Designing a minibinder against a CopC domain-containing protein

The target is a CopC domain-containing protein from Alphaproteobacteria: MKFNLKSLALATVAIATMSTAALAHPKLVTATPAANATVSRTTTVKLTFSERVMPKLSNATLIMTGMPSMKNHPDMKMTGVTSAVAADGKSIVLTSAKALPAGSYRADWVIVGADTHRITGKHSFNVR

We start from this helical minibinder of 78 residues: SEEVEEFRRSMEAFMRIFFDYFGEKNPEAVRRIKRFLERKMRELERRGLITPEELEELMQEMEEEFKRLQEELERRNQ

Computed backbone of the complex, before any changes:
Amino acid sequence: MKFNLKSLALATVAIATMSTAALAHPKLVTATPAANATVSRTTTVKLTFSERVMPKLSNATLIMTGMPSMKNHPDMKMTGVTSAVAADGKSIVLTSAKALPAGSYRADWVIVGADTHRITGKHSFNVR
Amino acid sequence: SEEVEEFRRSMEAFMRIFFDYFGEKNPEAVRRIKRFLERKMRELERRGLITPEELEELMQEMEEEFKRLQEELERRNQ
Repeated sequence: MKFNLKSLALATVAIATMSTAALAHPKLVTATPAANATVSRTTTVKLTFSERVMPKLSNATLIMTGMPSMKNHPDMKMTGVTSAVAADGKSIVLTSAKALPAGSYRADWVIVGADTHRITGKHSFNVR
Repeated sequence: SEEVEEFRRSMEAFMRIFFDYFGEKNPEAVRRIKRFLERKMRELERRGLITPEELEELMQEMEEEFKRLQEELERRNQ
């Protein structure tokens, strides 16, 4: 009987340990446009994460951070840009009503994964 | 001078982009952008590229253009 009680306690600890390891942090895996790439005539930014994200708690905003002819302007949050988690459950898609003007941009994103952990990050690209 | 004319064109383009993409009912954002443009214009004066009178003219042009664009935006949202 003593060996069975100790074996049960070890099994319980192993199960609890395995359960917590299943809740990995989501992270940004790919993006379109690619990091620091220069693209033309785009209305869409897609951010793909390593695991599913909660649609109601995950979003992104688009910031214009510079123009070719107006250095060091204040960061300007774009309006007319919507964000939604795509059907794959792993991507945030930013869609602009108008083609993005030439300039430098940053997507500031927030995701919440299944473990309810909130992760934020930034993704930069350029439009010509 | 050519640098001052380029600044005028850049300022006009910047203000239009601002109102097309950012200017929706955010008075604090408008104030930040005005201060930024004013600093750029004062730098031109400090470098001797414009006179104090020309600085005042540029600032008046900026204010008139902001007013015009703000009124245009308000008409589109009615």

The site is mostly loop: a methionine-rich stretch of the target from Met64 to Thr79, together with Lys98, Ala99 and Pro101. The binder meets it with helices 1 and 2. All the structures and changes in binding that follow come from computation, not from measurement. Each variant is built on the best design so far, the current lead, and compared with it.

Variant 1. We begin with Ile33Ala, Glu54Arg and Glu65Ile. Ile33, in helix 2, rests on target Pro74 and Met76, while the helix 3 glutamates make no lasting target contact. Predicted binding outlook: likely negative. The variant cannot be placed reliably on the target. Alanine may cover too little surface, though any of the substitutions could be responsible.

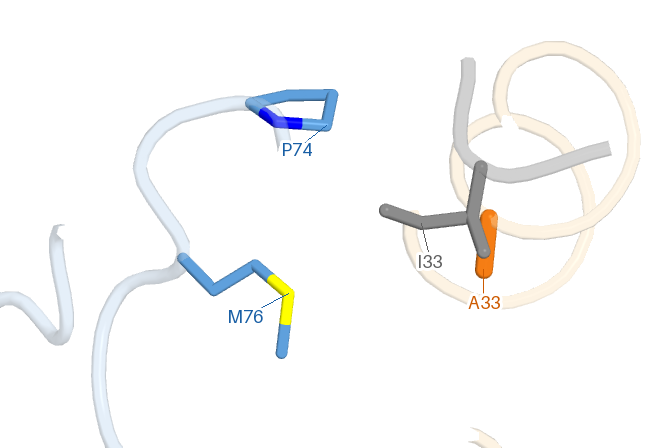
Ile33Ala beside target Pro74 and Met76, with the old side chain gray, the new one orange and target residues blue. Only one of the repeated predictions is pictured each time, with dashes for its possible hydrogen bonds; the text follows the consensus of the predictions, so the two can differ.

Variant 2. Ile17Trp changes a helix 1 residue touching target Met67 and Pro101, and Ile33Leu revisits the contact with Pro74 and Met76. With the binder so modified, its predicted affinity falls sharply. No dependable binding arrangement emerges. Tryptophan may crowd the site, but we cannot separate its effect from leucine's.

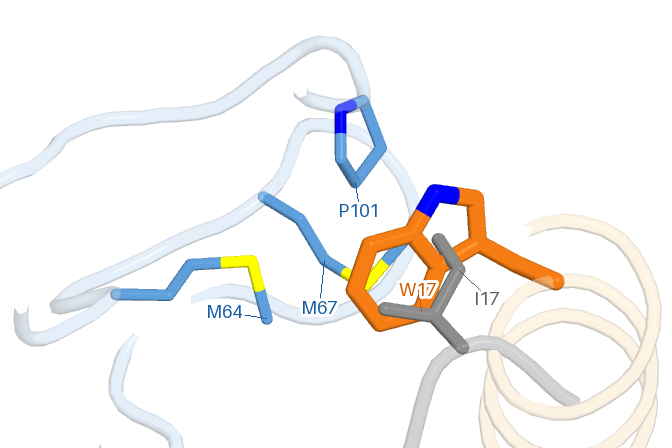
Ile17Trp with target Met64, Met67 and Pro101.

Variant 3. Now Ile17Gln comes with Tyr21Trp. Tyr21, also in helix 1, lies against target Met78, Lys98 and Pro101 and hydrogen-bonds to Thr79 and the Ala99 backbone. For predicted binding, the pair is roughly neutral. Gln17 trades its packing against Met67 and Pro101 for a hydrogen bond to target Ser69, while Trp21 keeps tyrosine's packing but loses its hydrogen bonds. Gains and losses may cancel, and neither substitution is kept.

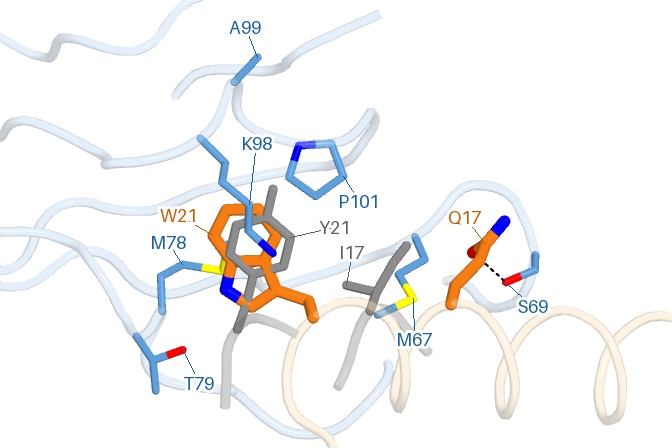
Tyr21Trp and Ile17Gln with target Met67, Ser69, Met78, Thr79, Lys98, Ala99 and Pro101.

Variant 4. Ile17Gly removes the side chain facing target Met67 and Pro101, and Phe22Tyr adds a hydroxyl to a helix 1 ring touching target Met64, Met76, Lys77 and Met78. In summary, a predicted setback. The placement is uncertain. Glycine could loosen the helix, or the hydroxyl could be awkward to bury.

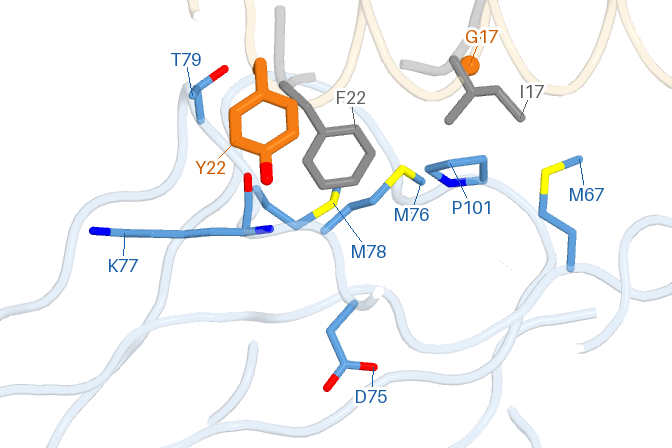
Phe22Tyr and Ile17Gly laid onto the earlier design's pose, near target Met67, Met76, Lys77, Met78 and Pro101.

Variant 5. Take Phe14Tyr alone, at a helix 1 position nestled among target Met67, Met70, His73 and Met76. Once it is made, the binder is expected to grip about as tightly as the current lead. Tyrosine keeps the same partners, suggesting that the ring does the work. We stay with the starting design.

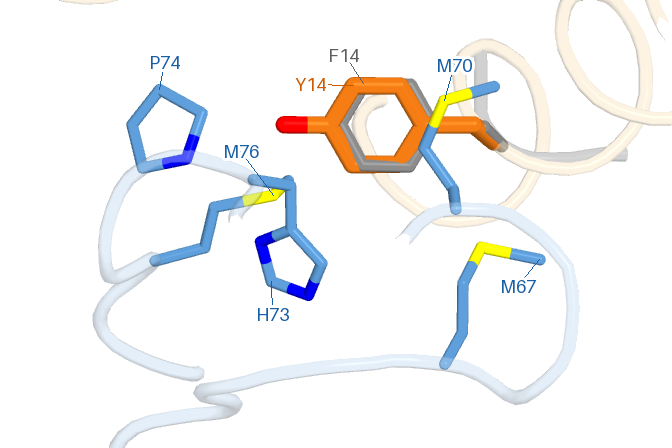
Phe14Tyr among target Met67, Met70, His73, Pro74 and Met76.

Variant 6. Next are Ser10Ala, Met41Arg and Glu65Ile, one in each helix. Only Ser10 has a steady target partner, Ser69. Predicted binding outlook: likely strongly negative. There is no trustworthy model of the complex to explain this. Swapping charged and hydrophobic residues at positions 41 and 65 might disturb the binder's own fold.

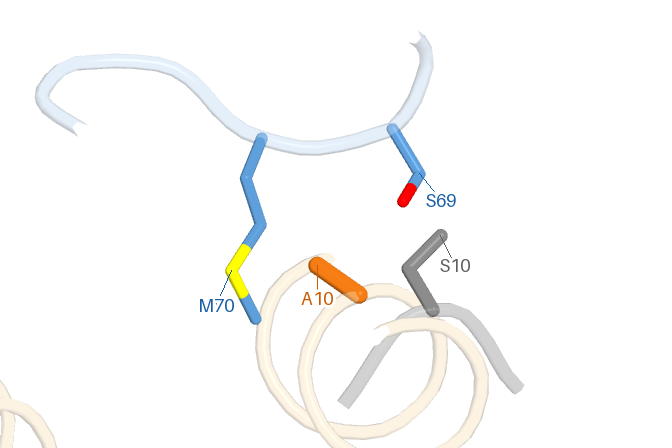
Ser10Ala with target Ser69 and Met70.

Variant 7. Ile33His puts a polar ring where isoleucine touches target Pro74 and Met76. Through this substitution, predicted affinity rises. His33 keeps both contacts and adds a hydrogen bond to the Pro74 backbone, although binder Phe22 loses touch with target Met64 and Met78. Histidine probably suits a loop offering both nonpolar surface and free backbone groups. This becomes the current lead.

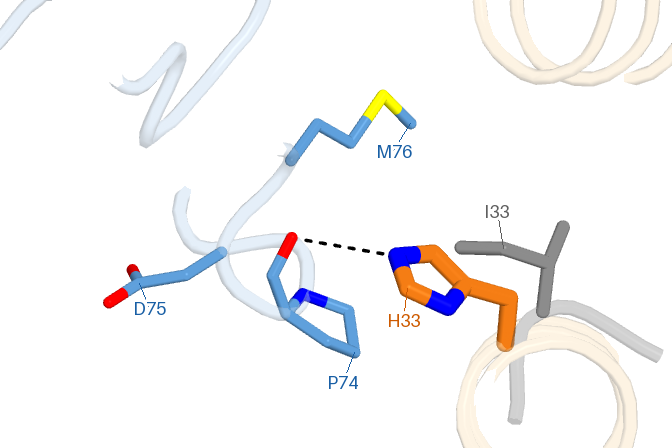
Ile33His with target Pro74, Asp75 and Met76.

Variant 8. Here we have Asp20Thr, Phe22Ile and Phe36Gln. Asp20 grazes target Thr79 and Lys98, Phe22 meets Met76 and Lys77, and Phe36, in helix 2, lies across target Met70, Asn72, His73 and Pro74. For predicted binding, the set is highly detrimental. The binder finds no convincing position. Losing the Phe36 ring is one plausible cause, but it is not isolated here.

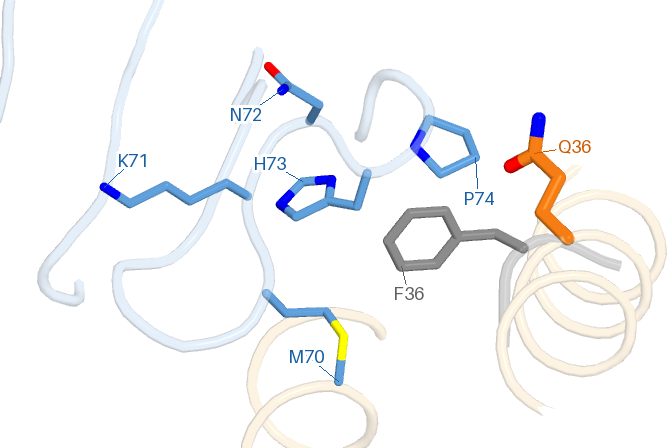
Phe36Gln laid onto the earlier design's pose, beside target Met70 through Pro74.

Variant 9. Consider Ile17Phe with Arg32Leu and Lys40Tyr. Ile17 still touches target Met67 and Pro101; in helix 2, Arg32 leans on target Pro74 and Lys40 brushes Met70 and Lys71. In summary, a large predicted setback. The new contacts cannot be read with confidence. As with tryptophan, bulk at position 17 is a suspect, though removing two positive charges may also matter.

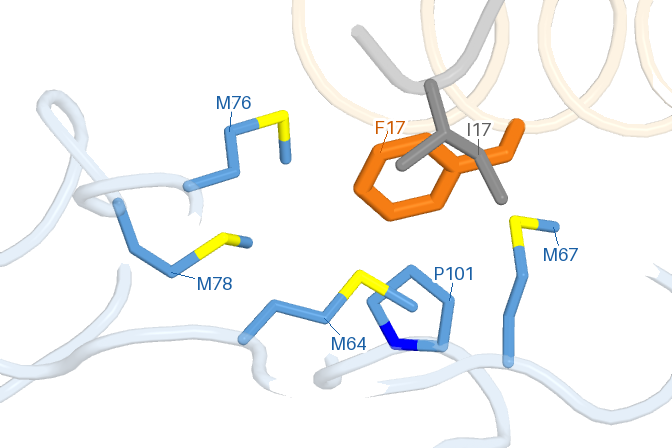
Ile17Phe with target Met64, Met67, Met76, Met78 and Pro101.

Variant 10. Phe36His changes only the ring spanning target Met70, Asn72, His73 and Pro74. Once it is made, the binder is expected to grip far more loosely than the current lead. We get no reliable geometry, but a smaller, more polar ring probably covers the methionine and proline less well.

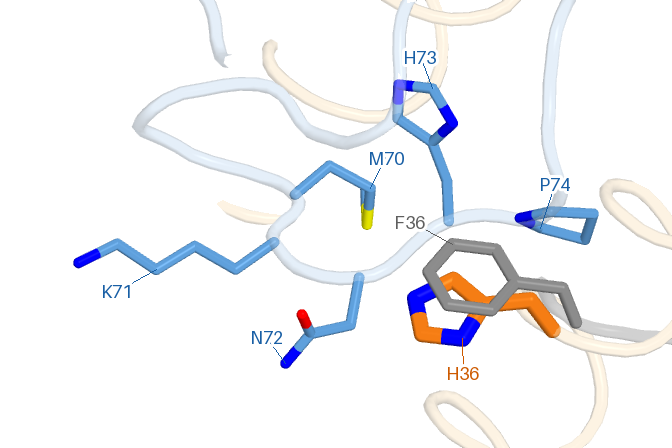
Phe36His laid onto the earlier design's pose, beside target Met70 through Pro74.

Variant 11. Phe36Arg replaces that same ring, against the same target loop, with a long, positively charged side chain. Predicted binding outlook: likely strongly negative. Again the placement is unresolved. Taken with histidine, the result suggests that this position needs a largely nonpolar aromatic face.

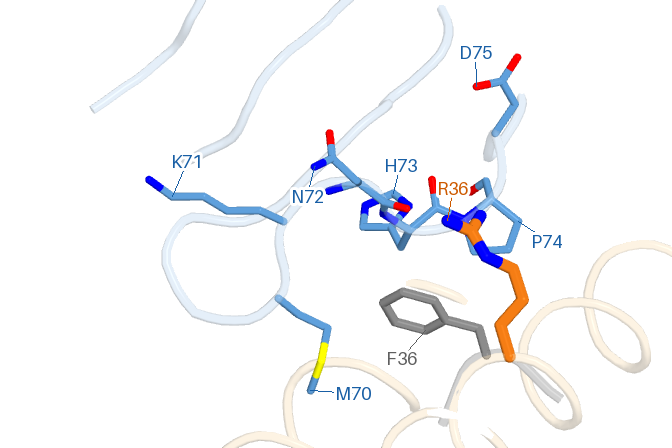
Phe36Arg laid onto the earlier design's pose, beside target Met70 through Asp75.

Variant 12. Phe14Tyr returns, with Phe22Ala. Phe14 sits among target Met67, Met70, His73 and Met76, and Phe22 against Met76 and Lys77. With these modifications, predicted affinity rises. Tyr14 keeps its partners, while Ala22 reaches only Met76. Binder His33 loses its hydrogen bond to target Pro74, and Phe36 its contact with Asn72, so the contacts do not explain the gain. A smaller residue 22 may let the helix settle differently, but it is never tested alone. Both substitutions carry forward.

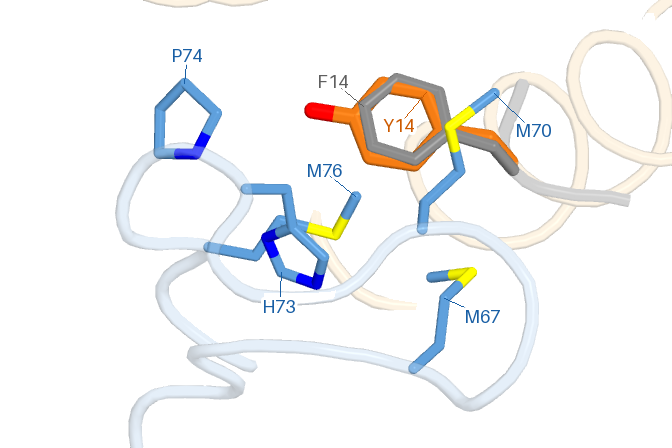
Phe14Tyr with target Met67, Met70, His73, Pro74 and Met76.

Variant 13. His33Arg replaces a ring that rests on target Pro74 and Met76 and now hydrogen-bonds to the Asp75 backbone. For predicted binding, it is detrimental. Arg33 keeps the hydrogen bond but loses the packing. Elsewhere, binder Ser10, Asp20 and Phe36 gain contacts with target Ser69, Lys98 and Asn72, respectively. Apparently these cannot make up for leaving that nonpolar patch uncovered.

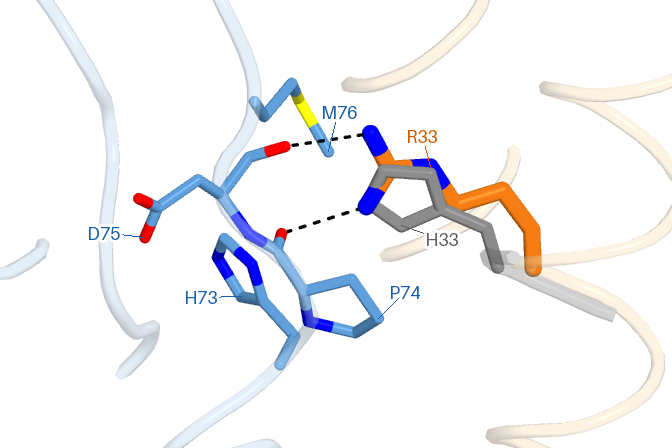
His33Arg with target His73, Pro74, Asp75 and Met76.

Variant 14. Ile17Val, Gly23Gln and Phe36Tyr come together. Ile17 meets target Met67 and Pro101, Gly23 skims Thr79 from a binder loop, and Phe36 covers Met70, His73 and Pro74. In summary, a predicted improvement. Val17 keeps its partners and adds target Met64, while Gln23 stays peripheral. Tyr36 preserves the ring's packing and hydrogen-bonds to the target Lys71 backbone. Either addition could help, and all three substitutions join the current lead.

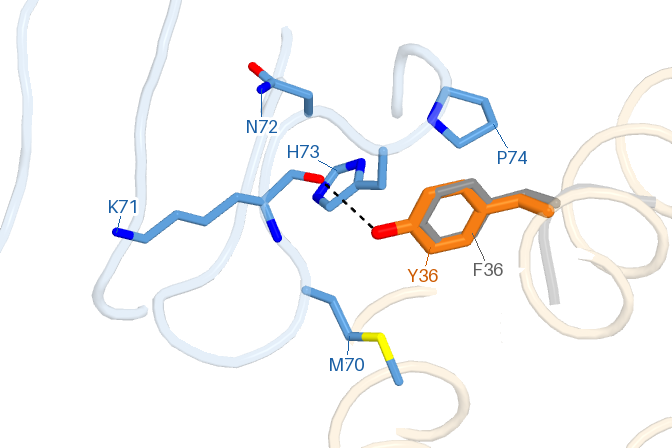
Phe36Tyr with target Met70, Lys71, Asn72, His73 and Pro74.

Variant 15. Glu24Pro lies in the loop after helix 1, and Met59Glu in helix 3. Neither original residue consistently touches the target. Once these are made, the binder is expected to grip more tightly than the current lead. The new residues make no steady contact either, but the backbones of binder Asp20 and Ala22 gain hydrogen bonds to target Lys98 and Thr79, and Gln23 meets Lys77. Binder Tyr36 loses its bond to Lys71, and Leu37 its contact with Met70. Proline may stiffen the loop helpfully, though Glu59 could contribute. We keep both.

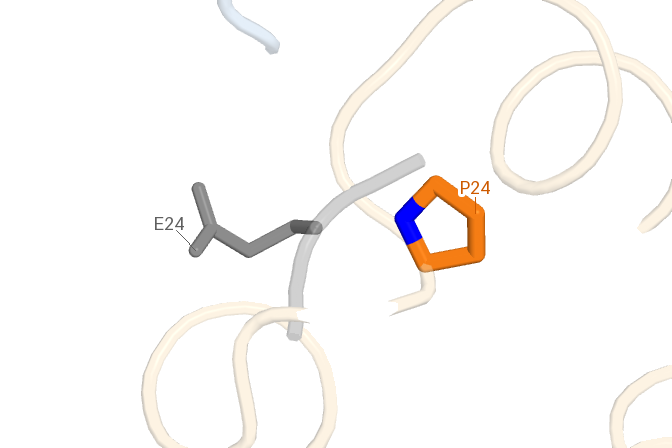
Glu24Pro, with no target residue close enough to be drawn.

Variant 16. Now take Ser10Asn, Ala13Trp and Ala29Glu. In helix 1, Ser10 lightly touches target Ser69 and Met70, and Ala13 grazes Met67; Ala29, in helix 2, has no regular target partner. Through these substitutions, predicted affinity rises. Asn10 settles against Ser69, while Trp13 only brushes Met67 and Pro101. Binder Tyr36 gains hydrogen bonds to the target Met70 and Lys71 backbones and contact with Asn72. These may outweigh the lost links from binder Val17, Ala22 and Gln23 to target Met64, Thr79 and Lys77. No single substitution can take the credit, and all are kept.

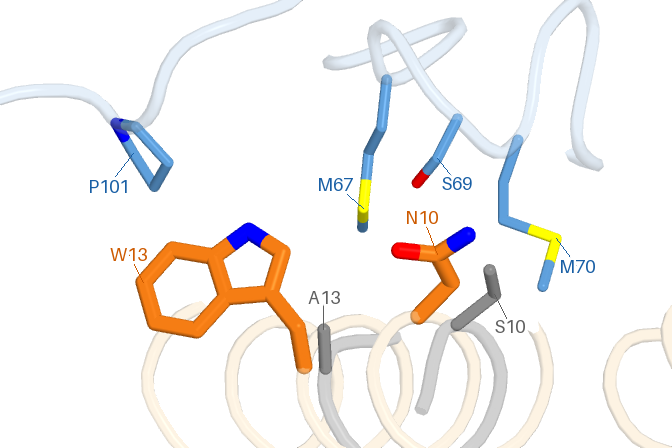
Ser10Asn and Ala13Trp with target Met67, Ser69, Met70 and Pro101.

That last variant is the best overall, with a confidently modelled interface and far better predicted binding than the starting design: SEEVEEFRRNMEWYMRVFFDYAQPKNPEEVRRHKRYLERKMRELERRGLITPEELEELEQEMEEEFKRLQEELERRNQ

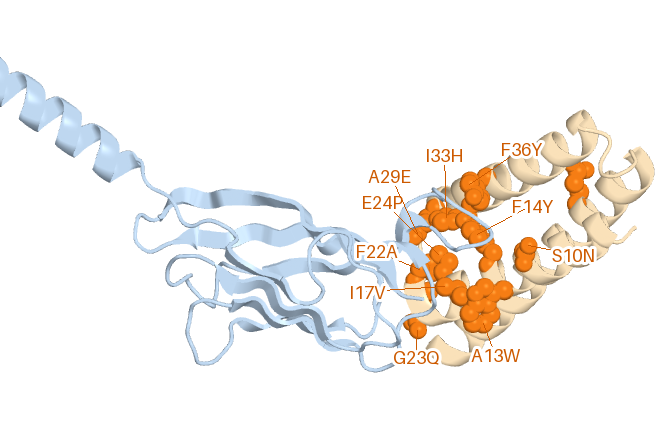
The final complex, with the target pale blue, the binder pale orange and side chains that differ from the start as orange spheres.

So what does this target want? The predictions favor aromatic and other nonpolar side chains against its methionines and prolines, supported by hydrogen bonds to its loop backbone. On binder helix 1, that means phenylalanine or tyrosine at 14, with Phe7 and Phe18 covering target Met70 and Met76. Position 17 appears to suit a modest side chain such as valine, and 21 an aromatic one, with tyrosine also bonding to target Thr79 and Ala99. Position 22 can be as small as alanine.

On helix 2, the predictions favor histidine at 33, which both packs and hydrogen-bonds, and tyrosine or phenylalanine at 36, with Leu37 against target Met70. The clearest things to avoid are histidine or arginine at 36 and arginine at 33. Glycine and large aromatics at 17 also look unfavorable, though they appear only alongside other substitutions. Finally, residues outside the interface deserve attention, since changing them can shift both the modelled contacts and the predicted affinity.